# Antibody substitutions against a Sphingomonas DUF559 protein

The target was a DUF559 domain-containing protein from Sphingomonas: MKLEGSIPGRDNAKRLRKQMTPPEIALWLALRANEEGLRFRRQHAAGLYVLDFYCAPARLAIEVDGEAHNHGKRPERDAAREAWLTAQNIQVLRYPTREMLVNLDDVIRQITSVALQRRTIIES

The starting binder was an antibody Fv: VH: EVQLVQSGAEVKKPGSSVKVSCKASGGNFRHSSISWVRQAPGQGLEWMGGISPLFGIANYAQKFQGRVTITADESTSTAYMELSSLRSEDTAVYYCARRVYTESKTYSHSWGQGTLVTVSS VL: NFMLTQPHSVSESPGKTVTISCTRSSGSIGDSYVYWYQQRPGSAPTTVIYRDSERMSGVPDRFSGSIDSSSNSASLTISGLKTEDEADYYCQSKDRSTRAYVFGGGTKLTVL

Predicted starting complex, target first:
């Protein structure tokens, strides 16, 4: 299944890839080093949205929720985004910045486990 | 290069406290995970606790029951472990260890040289 | 916390292969990553394997780590044994419920 971003999504993804926060960099470096064939992309355009990290073989998105990202002031937009991603068979794992820095190994292990399980189901 | 240099050996009396320092160089101190591990003479390794310097969030092994305090000073890139109410059983070599991804994309998990703490009656 | 059980000692001849086991007493070995440390006499430990199977930089490829879910264990395998491999080896994992790290009891490797 192909997931192609809209023109605005692609432009936003290119701009944002140059501005990762230190926790996002740490996660990216760990995800890139995996040897399971789980290829992650940064700031991936998906429809009208941009996903922090995306693994196409597993249809799995990873979101690092910072203060500016998750103030909860737009619940209807968040619900529409979730509904659209679910309709695309994309699972989203969300991690607050604190968990990324304090529990990075646990975060990586969870991501890898979910990605491997989903890839097996999708390829079957 | 990622290096950890610990403070020197100490001799302490029972009931007192000791504070061991661990100065880190190389890599990003704020985005490190720093652990403290001890080894009594002839014994194995025992985890005491750890800290994420950016948030100052520490976690401790239950065995130390509020006797241990782990802190970090970003301005000097130094972590500290303080153990109070010392007993003779606390005689051990105390190690710090740091996990960090460097900007050269290399995983680093380095150990300090160890600090011998002797608690003598 | 769970316990990690290692054999107290293992020995093998130079050039041969040795496997050091690390069995978790409760919960799944797959719940958290396993690390392996080498400690030569009189020295600080060094990390040889991280995240189950990844070699630290500078560690020879004859060192490998693996997980066996059926025996609830991790293993460190050293092939082509050299006398310099003689050391104590420790496994470590995390108890996610308490966030505490647990070391195995250690294994003394003798290269005869």
């Amino acid at each position: 299944m192909k997931l192609e971003g809209s023109i605005p999504g692609r432009d936003n993804a290119k701009r944002l890839r140059k501005q990762m926060t230190p926790p996002e960099i740490a996660l990216w470096l760990a995800l890139r080093a995996n040897e399971e064939g789980l290829r992650f992309r940064r700031q991936h355009a998906a429809g009208l949205y941009v996903l922090d990290f995306y693994c196409a073989p597993a249809r799995l998105a990873i979101e690092v929720d910072g203060e500016a990202h998750n103030h909860g002031k737009r619940p209807e937009r968040d619900a529409a985004r979730e509904a659209w991603l679910t309709a695309q068979n994309i699972q989203v794992l969300r991690y607050p910045t604190r968990e990324m820095l304090v529990n990075l190994d646990d975060v990586i292990r969870q991501i890898t486990s979910v990605a491997l399980q989903r890839r097996t189901i999708i390829e079957s | 290069e990622v290096q950890l240099v610990q403070s020197g050996a100490e001799v302490k009396k029972p009931g007192s406290s000791v504070k061991v320092s661990c100065k880190a160089s190389g890599g990003n101190f704020r985005h490190s995970s720093i652990s403290w591990v001890r080894q009594a003479p002839g014994q194995g390794l025992e985890w005491m606790g750890g800290i994420s310097p950016l948030f100052g969030i520490a976690n401790y092994a239950q065995k130390f029951q509020g006797r241990v305090t782990i802190t970090a000073d970003e301005s000097t890139s130094t972590a500290y472990m303080e153990l109070s109410s010392l007993r003779s059983e606390d005689t051990a070599v105390y190690y710090c260890a740091r996990r960090v991804y460097t900007e050269s994309k290399t995983y680093s998990h380095s150990w300090g040289q160890g600090t011998l703490v002797t608690v003598s009656s | 916390n769970f316990m990690l059980t290692q054999p107290h000692s293992v020995s093998e001849s130079p050039g041969k292969t040795v496997t050091i086991s690390c069995t978790r007493s409760s919960g799944s070995i797959g719940d958290s990553y396993v690390y392996w440390y080498q400690q030569r006499p009189g020295s600080a430990p060094t990390t040889v394997i991280y995240r189950d199977s990844e070699r630290m930089s500078g560690v020879p490829d004859r060192f490998s780590g693996s997980i066996d879910s059926s025996s609830n264990s991790a293993s460190l395998t050293i092939s082509g044994l050299k006398t310099e491999d003689e050391a104590d080896y420790y496994c470590q994992s995390k108890d996610r419920s308490t966030r505490a790290y647990v070391f195995g009891g250690g294994t003394k490797l003798t290269v005869l």

The site was largely helical, with a hydrophobic patch around target Pro22, Leu29 and Leu101 and a charged stretch comprising Asp105, Asp106 and Arg109. Numbering is sequential along each chain shown. All structures were computer models, and the effects on binding were predicted from them rather than measured. Each step was made on the working design, the best so far.

## The charged helix and the hydrophobic patch

Step 1 assessed light-chain Y33D; the binder was predicted to underperform the working design. The tyrosine, in CDR-L1, had rested against target Asp105 and Arg109. The variant could not be placed reliably, but aspartate probably gave up that ring contact while bringing negative charge close to Asp105.

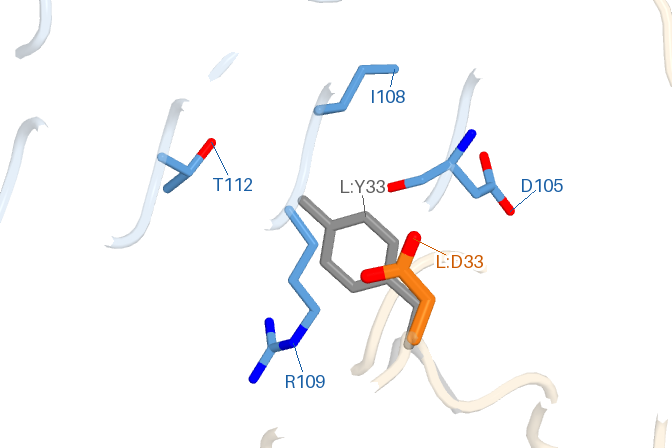
Light-chain Y33D is overlaid on the earlier pose near target Asp105 and Arg109, with the old side chain gray, the new one orange and target residues blue. The close-ups each come from a single predicted structure, whose polar contacts are dashed; the description keeps to bonds found in a majority of the models.

The binder bearing heavy-chain K105W + light-chain R99L underperformed the working design in the predictions. Heavy-chain Lys105 had touched target Arg32 despite their like charges, and light-chain Arg99 had paired with target Glu99. Losing that salt bridge may have outweighed any relief of repulsion, though the new pose was uncertain.

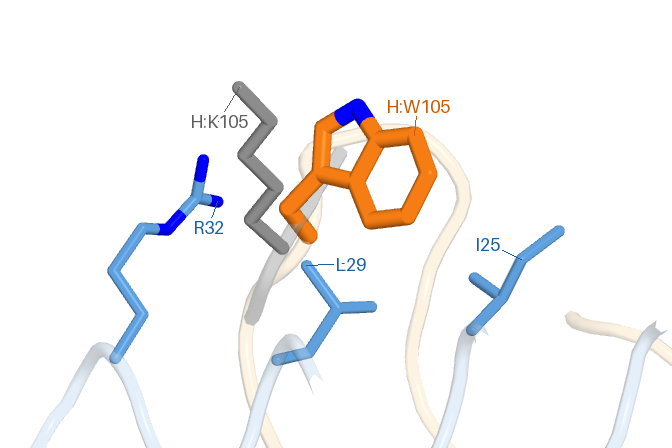
Heavy-chain K105W is overlaid on the earlier pose beside target Ile25, Leu29 and Arg32.

Step 3 evaluated heavy-chain F55Y + heavy-chain Y101F + light-chain S32E. This binder was expected to bind more weakly than the working design. Heavy-chain Phe55 had leaned on target Leu101, heavy-chain Tyr101 had covered target Leu29 and Ala30, and light-chain Ser32 had grazed target Asp106 and Arg109. Without a dependable model, the added hydroxyl, the deleted hydroxyl and the new charge all remained suspects.

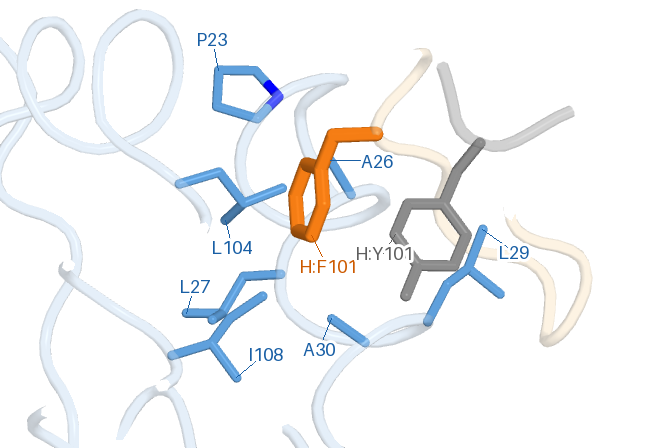
Heavy-chain Y101F is superposed on the earlier pose near target Ala26, Leu29 and Ala30.

Step 4 assessed light-chain Y35F + R51Y; the binder was computed to fall below the working design. Light-chain Tyr35 had hydrogen-bonded to target Asp105, and Arg51 had formed a salt bridge with the same carboxylate. No clear pose emerged, but removing both the hydroxyl and the charge plausibly left that aspartate short of partners.

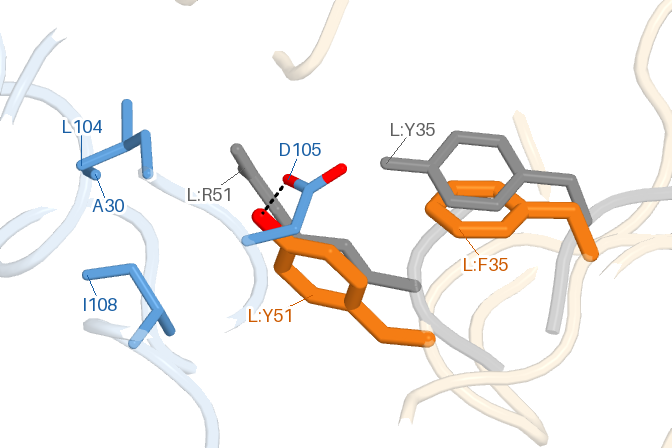
Light-chain Y35F + R51Y is shown with target Leu104, Asp105 and Ile108.

The binder bearing heavy-chain Y101F + light-chain D31L was predicted to trail the working design. Heavy-chain Tyr101 lost its hydroxyl while keeping the ring that had met target Leu29 and Ala30. Light-chain Asp31 had only brushed target Arg109, although its charge may have attracted the arginine from a distance. The uncertain pose left the cause open.

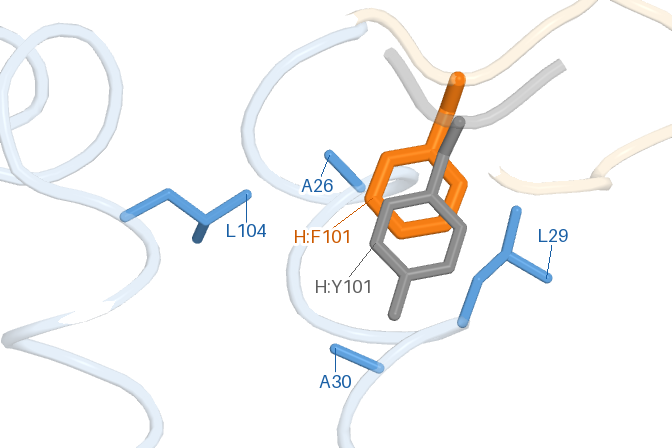
Heavy-chain Y101F is shown with target Ala26, Leu29, Ala30 and Leu104.

Step 6 evaluated heavy-chain S52A + F55Y + Y101F. Its predicted binding was weaker than the working design's. Heavy-chain Ser52 had sat at the edge of target Leu101 and Val102, and both rings had lain on hydrophobic surface. Each substitution merely added or removed a hydroxyl, yet the complex could not be modelled with confidence, and the old contacts did not reveal why.

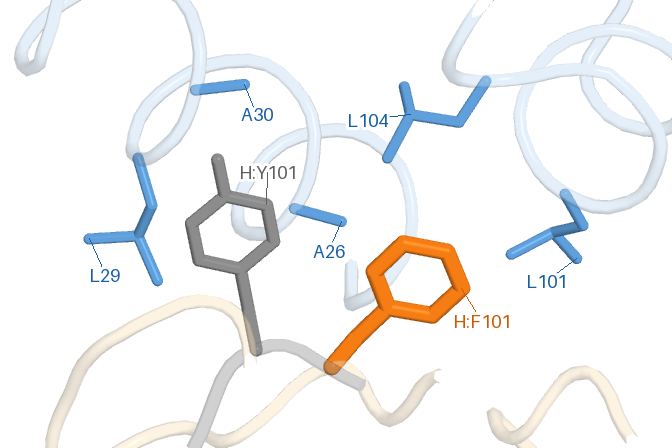
Heavy-chain Y101F is overlaid on the earlier pose near target Leu29, Ala30 and Leu101.

Step 7 assessed heavy-chain Y101R; the binder was predicted to do worse than the working design. The arginine's placement was unresolved. A flexible, charged side chain was presumably a poor replacement for a ring against nonpolar target Leu29 and Ala30.

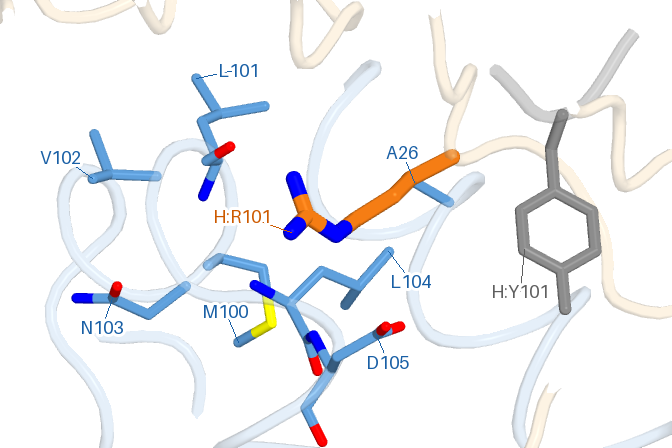
Heavy-chain Y101R is superposed on the earlier pose near target Ala26, Leu101, Leu104 and Asp105.

The binder bearing heavy-chain R99Y ranked below the working design in predicted binding. This CDR-H3 arginine had made a salt bridge to target Asp105, which neutral tyrosine could not reproduce. Although the variant's pose was unreliable, the result suggested that Asp105 needed this positive partner.

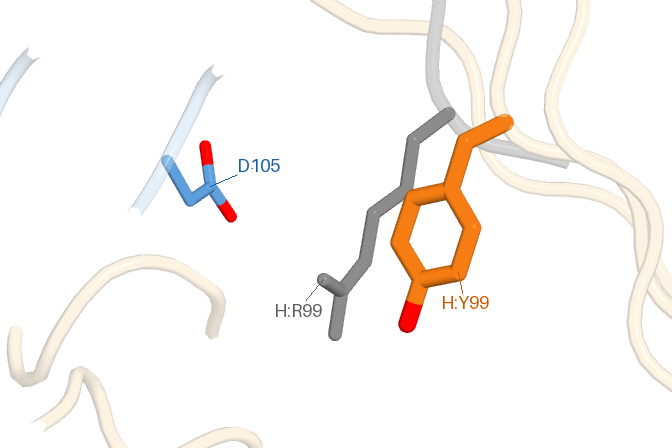
Heavy-chain R99Y is shown with target Asp105.

Step 9 evaluated light-chain S32D. This binder was expected to bind less tightly than the working design. The serine had lightly touched target Asp106 and Arg109. Repulsion from the former may have outweighed attraction to the latter, but there was no trustworthy pose to check. The starting sequence remained the working design.

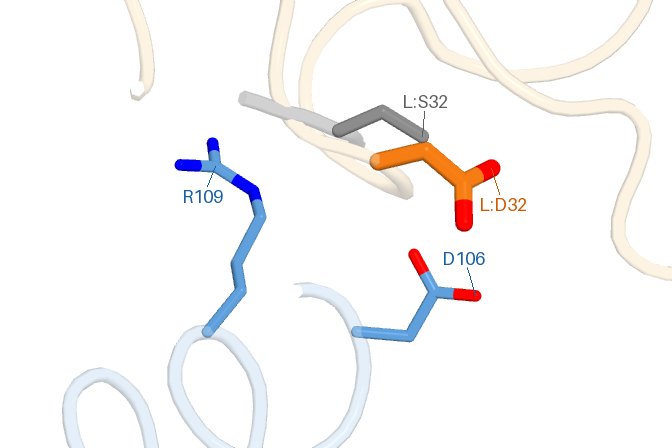
Light-chain S32D is shown with target Asp106 and Arg109.

## The proline pair and the acidic loop

Step 10 assessed heavy-chain L54W + light-chain R99M; the binder was predicted to outperform the working design. Heavy-chain Leu54 had contacted target Leu101, whereas the tryptophan also reached Pro22 and Pro23, whose rings suit a broad aromatic face. Light-chain Met99 traded the salt bridge with target Glu99 for contact with Asn103, and light-chain Tyr35 settled against target Asp105. The wider hydrophobic coverage was a plausible explanation, though neither substitution was tested alone. Both were carried forward.

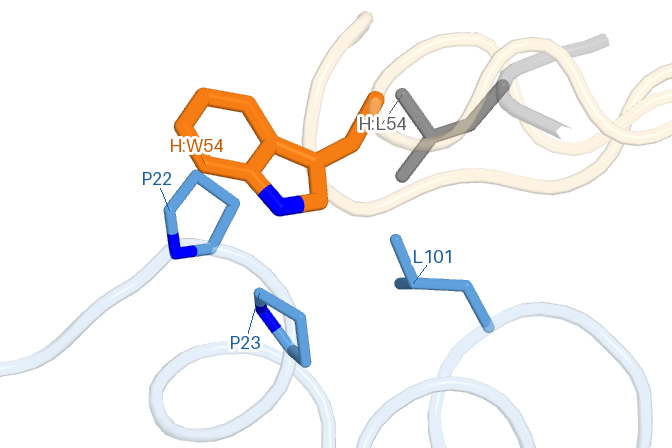
Heavy-chain L54W is shown with target Pro22, Pro23 and Leu101.

The binder bearing light-chain E54K outperformed the working design in the predictions. This CDR-L2 glutamate, close to target Glu35 in the starting model, had no stable contact in the working design. Lysine formed a salt bridge with Glu35 and a hydrogen bond to the backbone of target Ala33, so matching the loop's charge probably drove the gain. Light-chain Arg51 also regained its pairing with target Asp105, while some heavy-chain contacts with the hydrophobic patch lapsed. The substitution was kept.

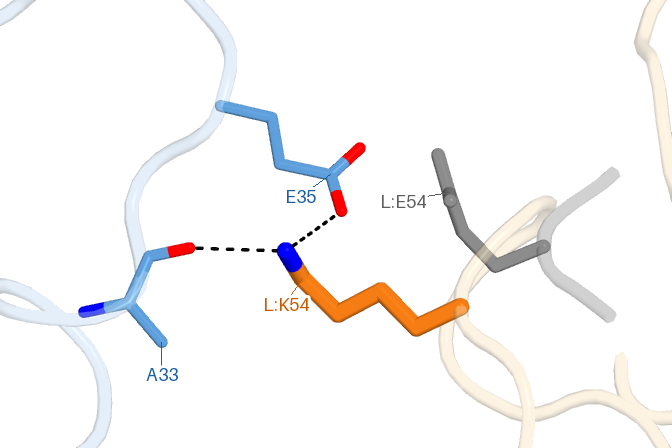
Light-chain E54K is shown with target Ala33 and Glu35.

## The aromatic contacts along the helices

Step 12 evaluated heavy-chain H31Y. This binder was predicted to bind about as strongly as the working design. Histidine had touched target Pro22; tyrosine extended across Ile25, Ala26 and Leu29 as well. The pose shifted, bringing heavy-chain Trp54 onto target Ala26 and Met100, but separating heavy-chain Phe55 from target Arg98, heavy-chain Lys105 from target Leu29, and light-chain Tyr33 from target Ile108. Gains and losses apparently cancelled, and the substitution was not kept.

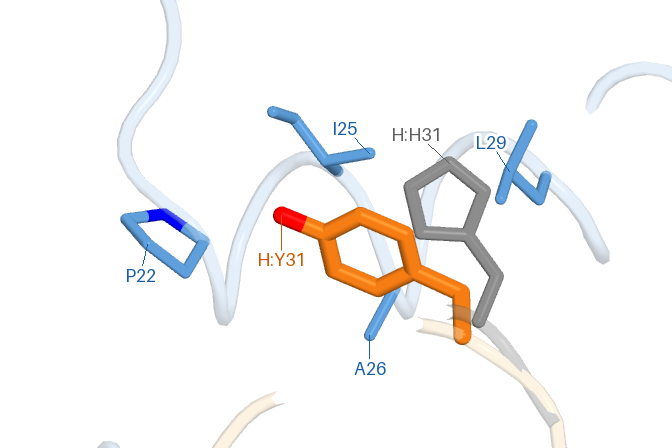
Heavy-chain H31Y is shown with target Pro22, Ile25, Ala26 and Leu29, with the old binder laid onto the new pose.

Step 13 assessed heavy-chain F55W + light-chain Y33Q + light-chain D52N; the binder was computed to fall far below the working design. Heavy-chain Phe55 had contacted target Thr97, Arg98 and Leu101. Light-chain Tyr33 had lain across target Asp105, Ile108 and Arg109, and light-chain Asp52 had paired with that arginine. No reliable pose was found. Depriving Arg109 of both a ring and a countercharge may have been costly, as may the tryptophan's bulk.

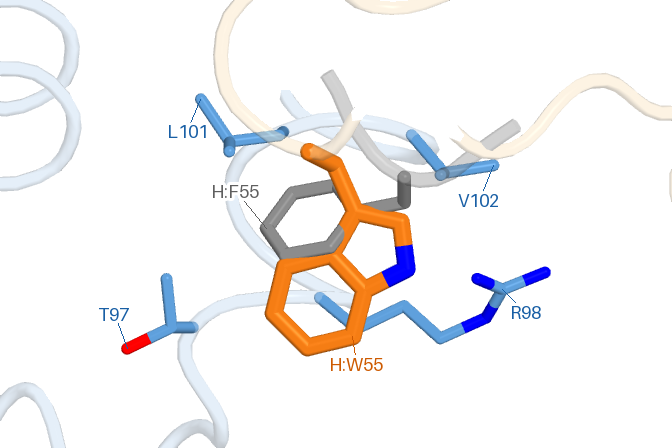
Heavy-chain F55W is shown with target Thr97, Arg98, Leu101 and Val102.

The binder bearing heavy-chain H31Y + heavy-chain Y101L + light-chain S32R was predicted to perform far worse than the working design. Heavy-chain Tyr31 met target Pro22, Pro23 and Leu101, while the new leucine contacted target Ile25 and Ala26 in place of Leu29. Light-chain Arg32 gained a salt bridge to target Asp106, but light-chain Lys94 and Arg96 lost their packing there. The new pairing may simply have displaced existing partners, although the three effects could not be separated.

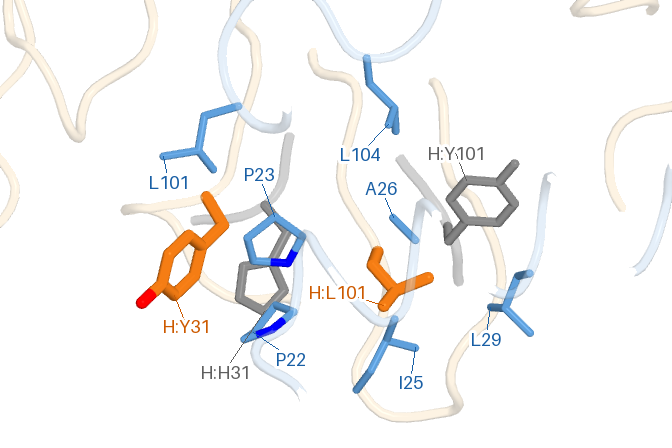
Heavy-chain H31Y + Y101L is shown with target Pro22, Pro23, Ile25, Ala26, Leu29 and Leu101.

Step 15 evaluated heavy-chain Y101A + light-chain R96L. This binder was expected to bind far more weakly than the working design. Alanine still touched target Leu29, but offered much less surface than a ring. Light-chain Arg96 had rested on target Asp106, which leucine scarcely reached and could not complement in charge. Either loss could have mattered, and a new contact between heavy-chain Ile57 and target Arg98 evidently did not compensate.

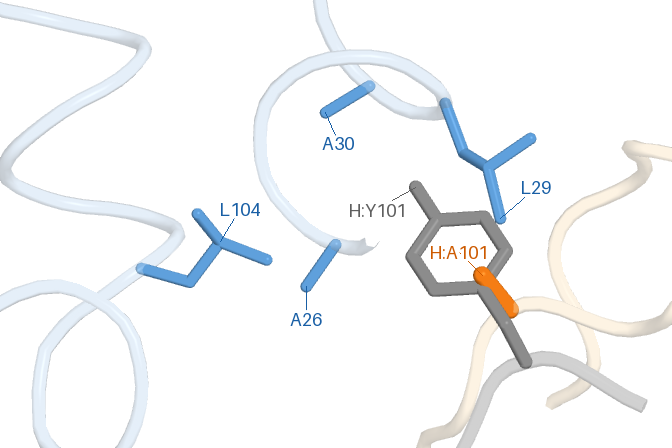
Heavy-chain Y101A is shown with target Ala26, Leu29, Ala30 and Leu104.

Step 16 assessed heavy-chain H31Y + heavy-chain F55G + light-chain M99R; the binder was predicted to outperform the working design. The pose shifted, with heavy-chain Tyr31 spanning target Pro22, Ile25, Ala26 and Leu29. Heavy-chain Trp54 added target Ala26 and Met100, and heavy-chain Tyr101 added target Ala33. Glycine gave up nearly all the phenylalanine's contacts, and light-chain Tyr33 and Tyr35 lost some packing. The restored light-chain Arg99 lay against target Val102, whereas methionine had only skimmed Asn103 and Asp106.

Since H31Y alone had made little difference, the gain seemed to require at least one companion substitution. Glycine may have eased CDR-H2 into the shifted pose, or arginine may have suited the acidic surroundings. All three were kept.

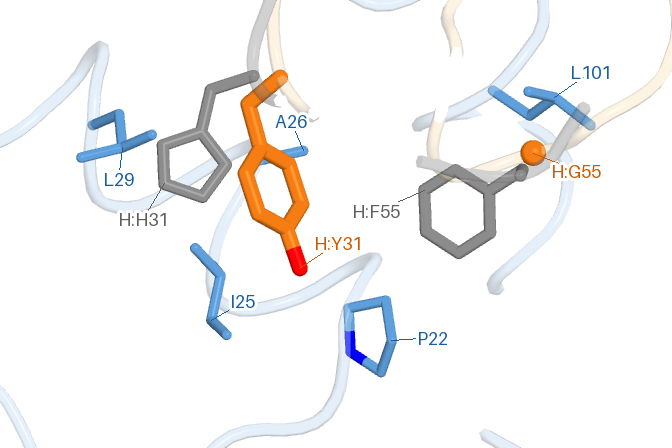
Heavy-chain H31Y + F55G is shown with target Pro22, Ile25, Ala26, Leu29 and Leu101, with the old binder laid onto the new pose.

## The whole interface

The best design carried heavy-chain H31Y + L54W + F55G and light-chain E54K, and ranked far above the start in predicted binding: VH: EVQLVQSGAEVKKPGSSVKVSCKASGGNFRYSSISWVRQAPGQGLEWMGGISPWGGIANYAQKFQGRVTITADESTSTAYMELSSLRSEDTAVYYCARRVYTESKTYSHSWGQGTLVTVSS VL: NFMLTQPHSVSESPGKTVTISCTRSSGSIGDSYVYWYQQRPGSAPTTVIYRDSKRMSGVPDRFSGSIDSSSNSASLTISGLKTEDEADYYCQSKDRSTRAYVFGGGTKLTVL

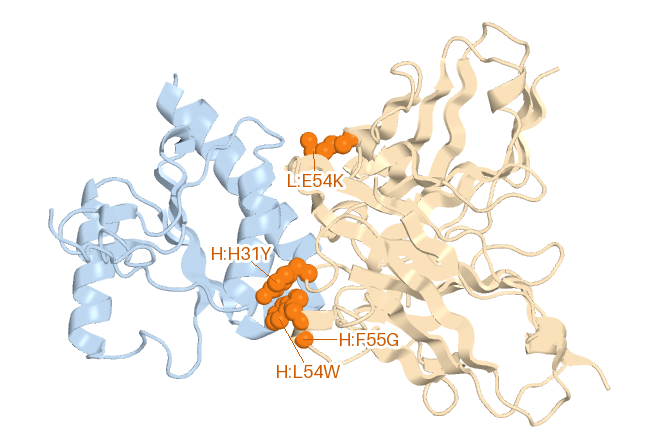
The final complex is shown with the target pale blue, the binder pale orange and the side chains that differ from the start as orange spheres.

On the target's hydrophobic patch, the predictions favored broad aromatics: heavy-chain Tyr31 and Tyr101 along the helix bearing Leu29, and heavy-chain Trp54 across the prolines, Met100 and Leu101. Glycine at heavy-chain position 55 suited that combination.

On the charged surface, they favored complementary partners. Target Asp105 took heavy-chain Arg99 and light-chain Tyr35 and Arg51. Target Asp106 took light-chain Lys94, Arg96 and the small, neutral Ser32. Target Arg109 lay against the ring of light-chain Tyr33 and bonded to the backbone of light-chain Gly30. The acidic loop called for positive charge: in the final model, light-chain Lys54 paired with target Glu36, while light-chain Tyr50 and Arg51 engaged target Glu35.

The predictions disfavored acidic side chains at light-chain positions 32, 33 and 54, and the removal of partners from target Asp105. They also favored keeping heavy-chain Tyr101, since every variant that replaced it fared worse, although only arginine was tested there alone.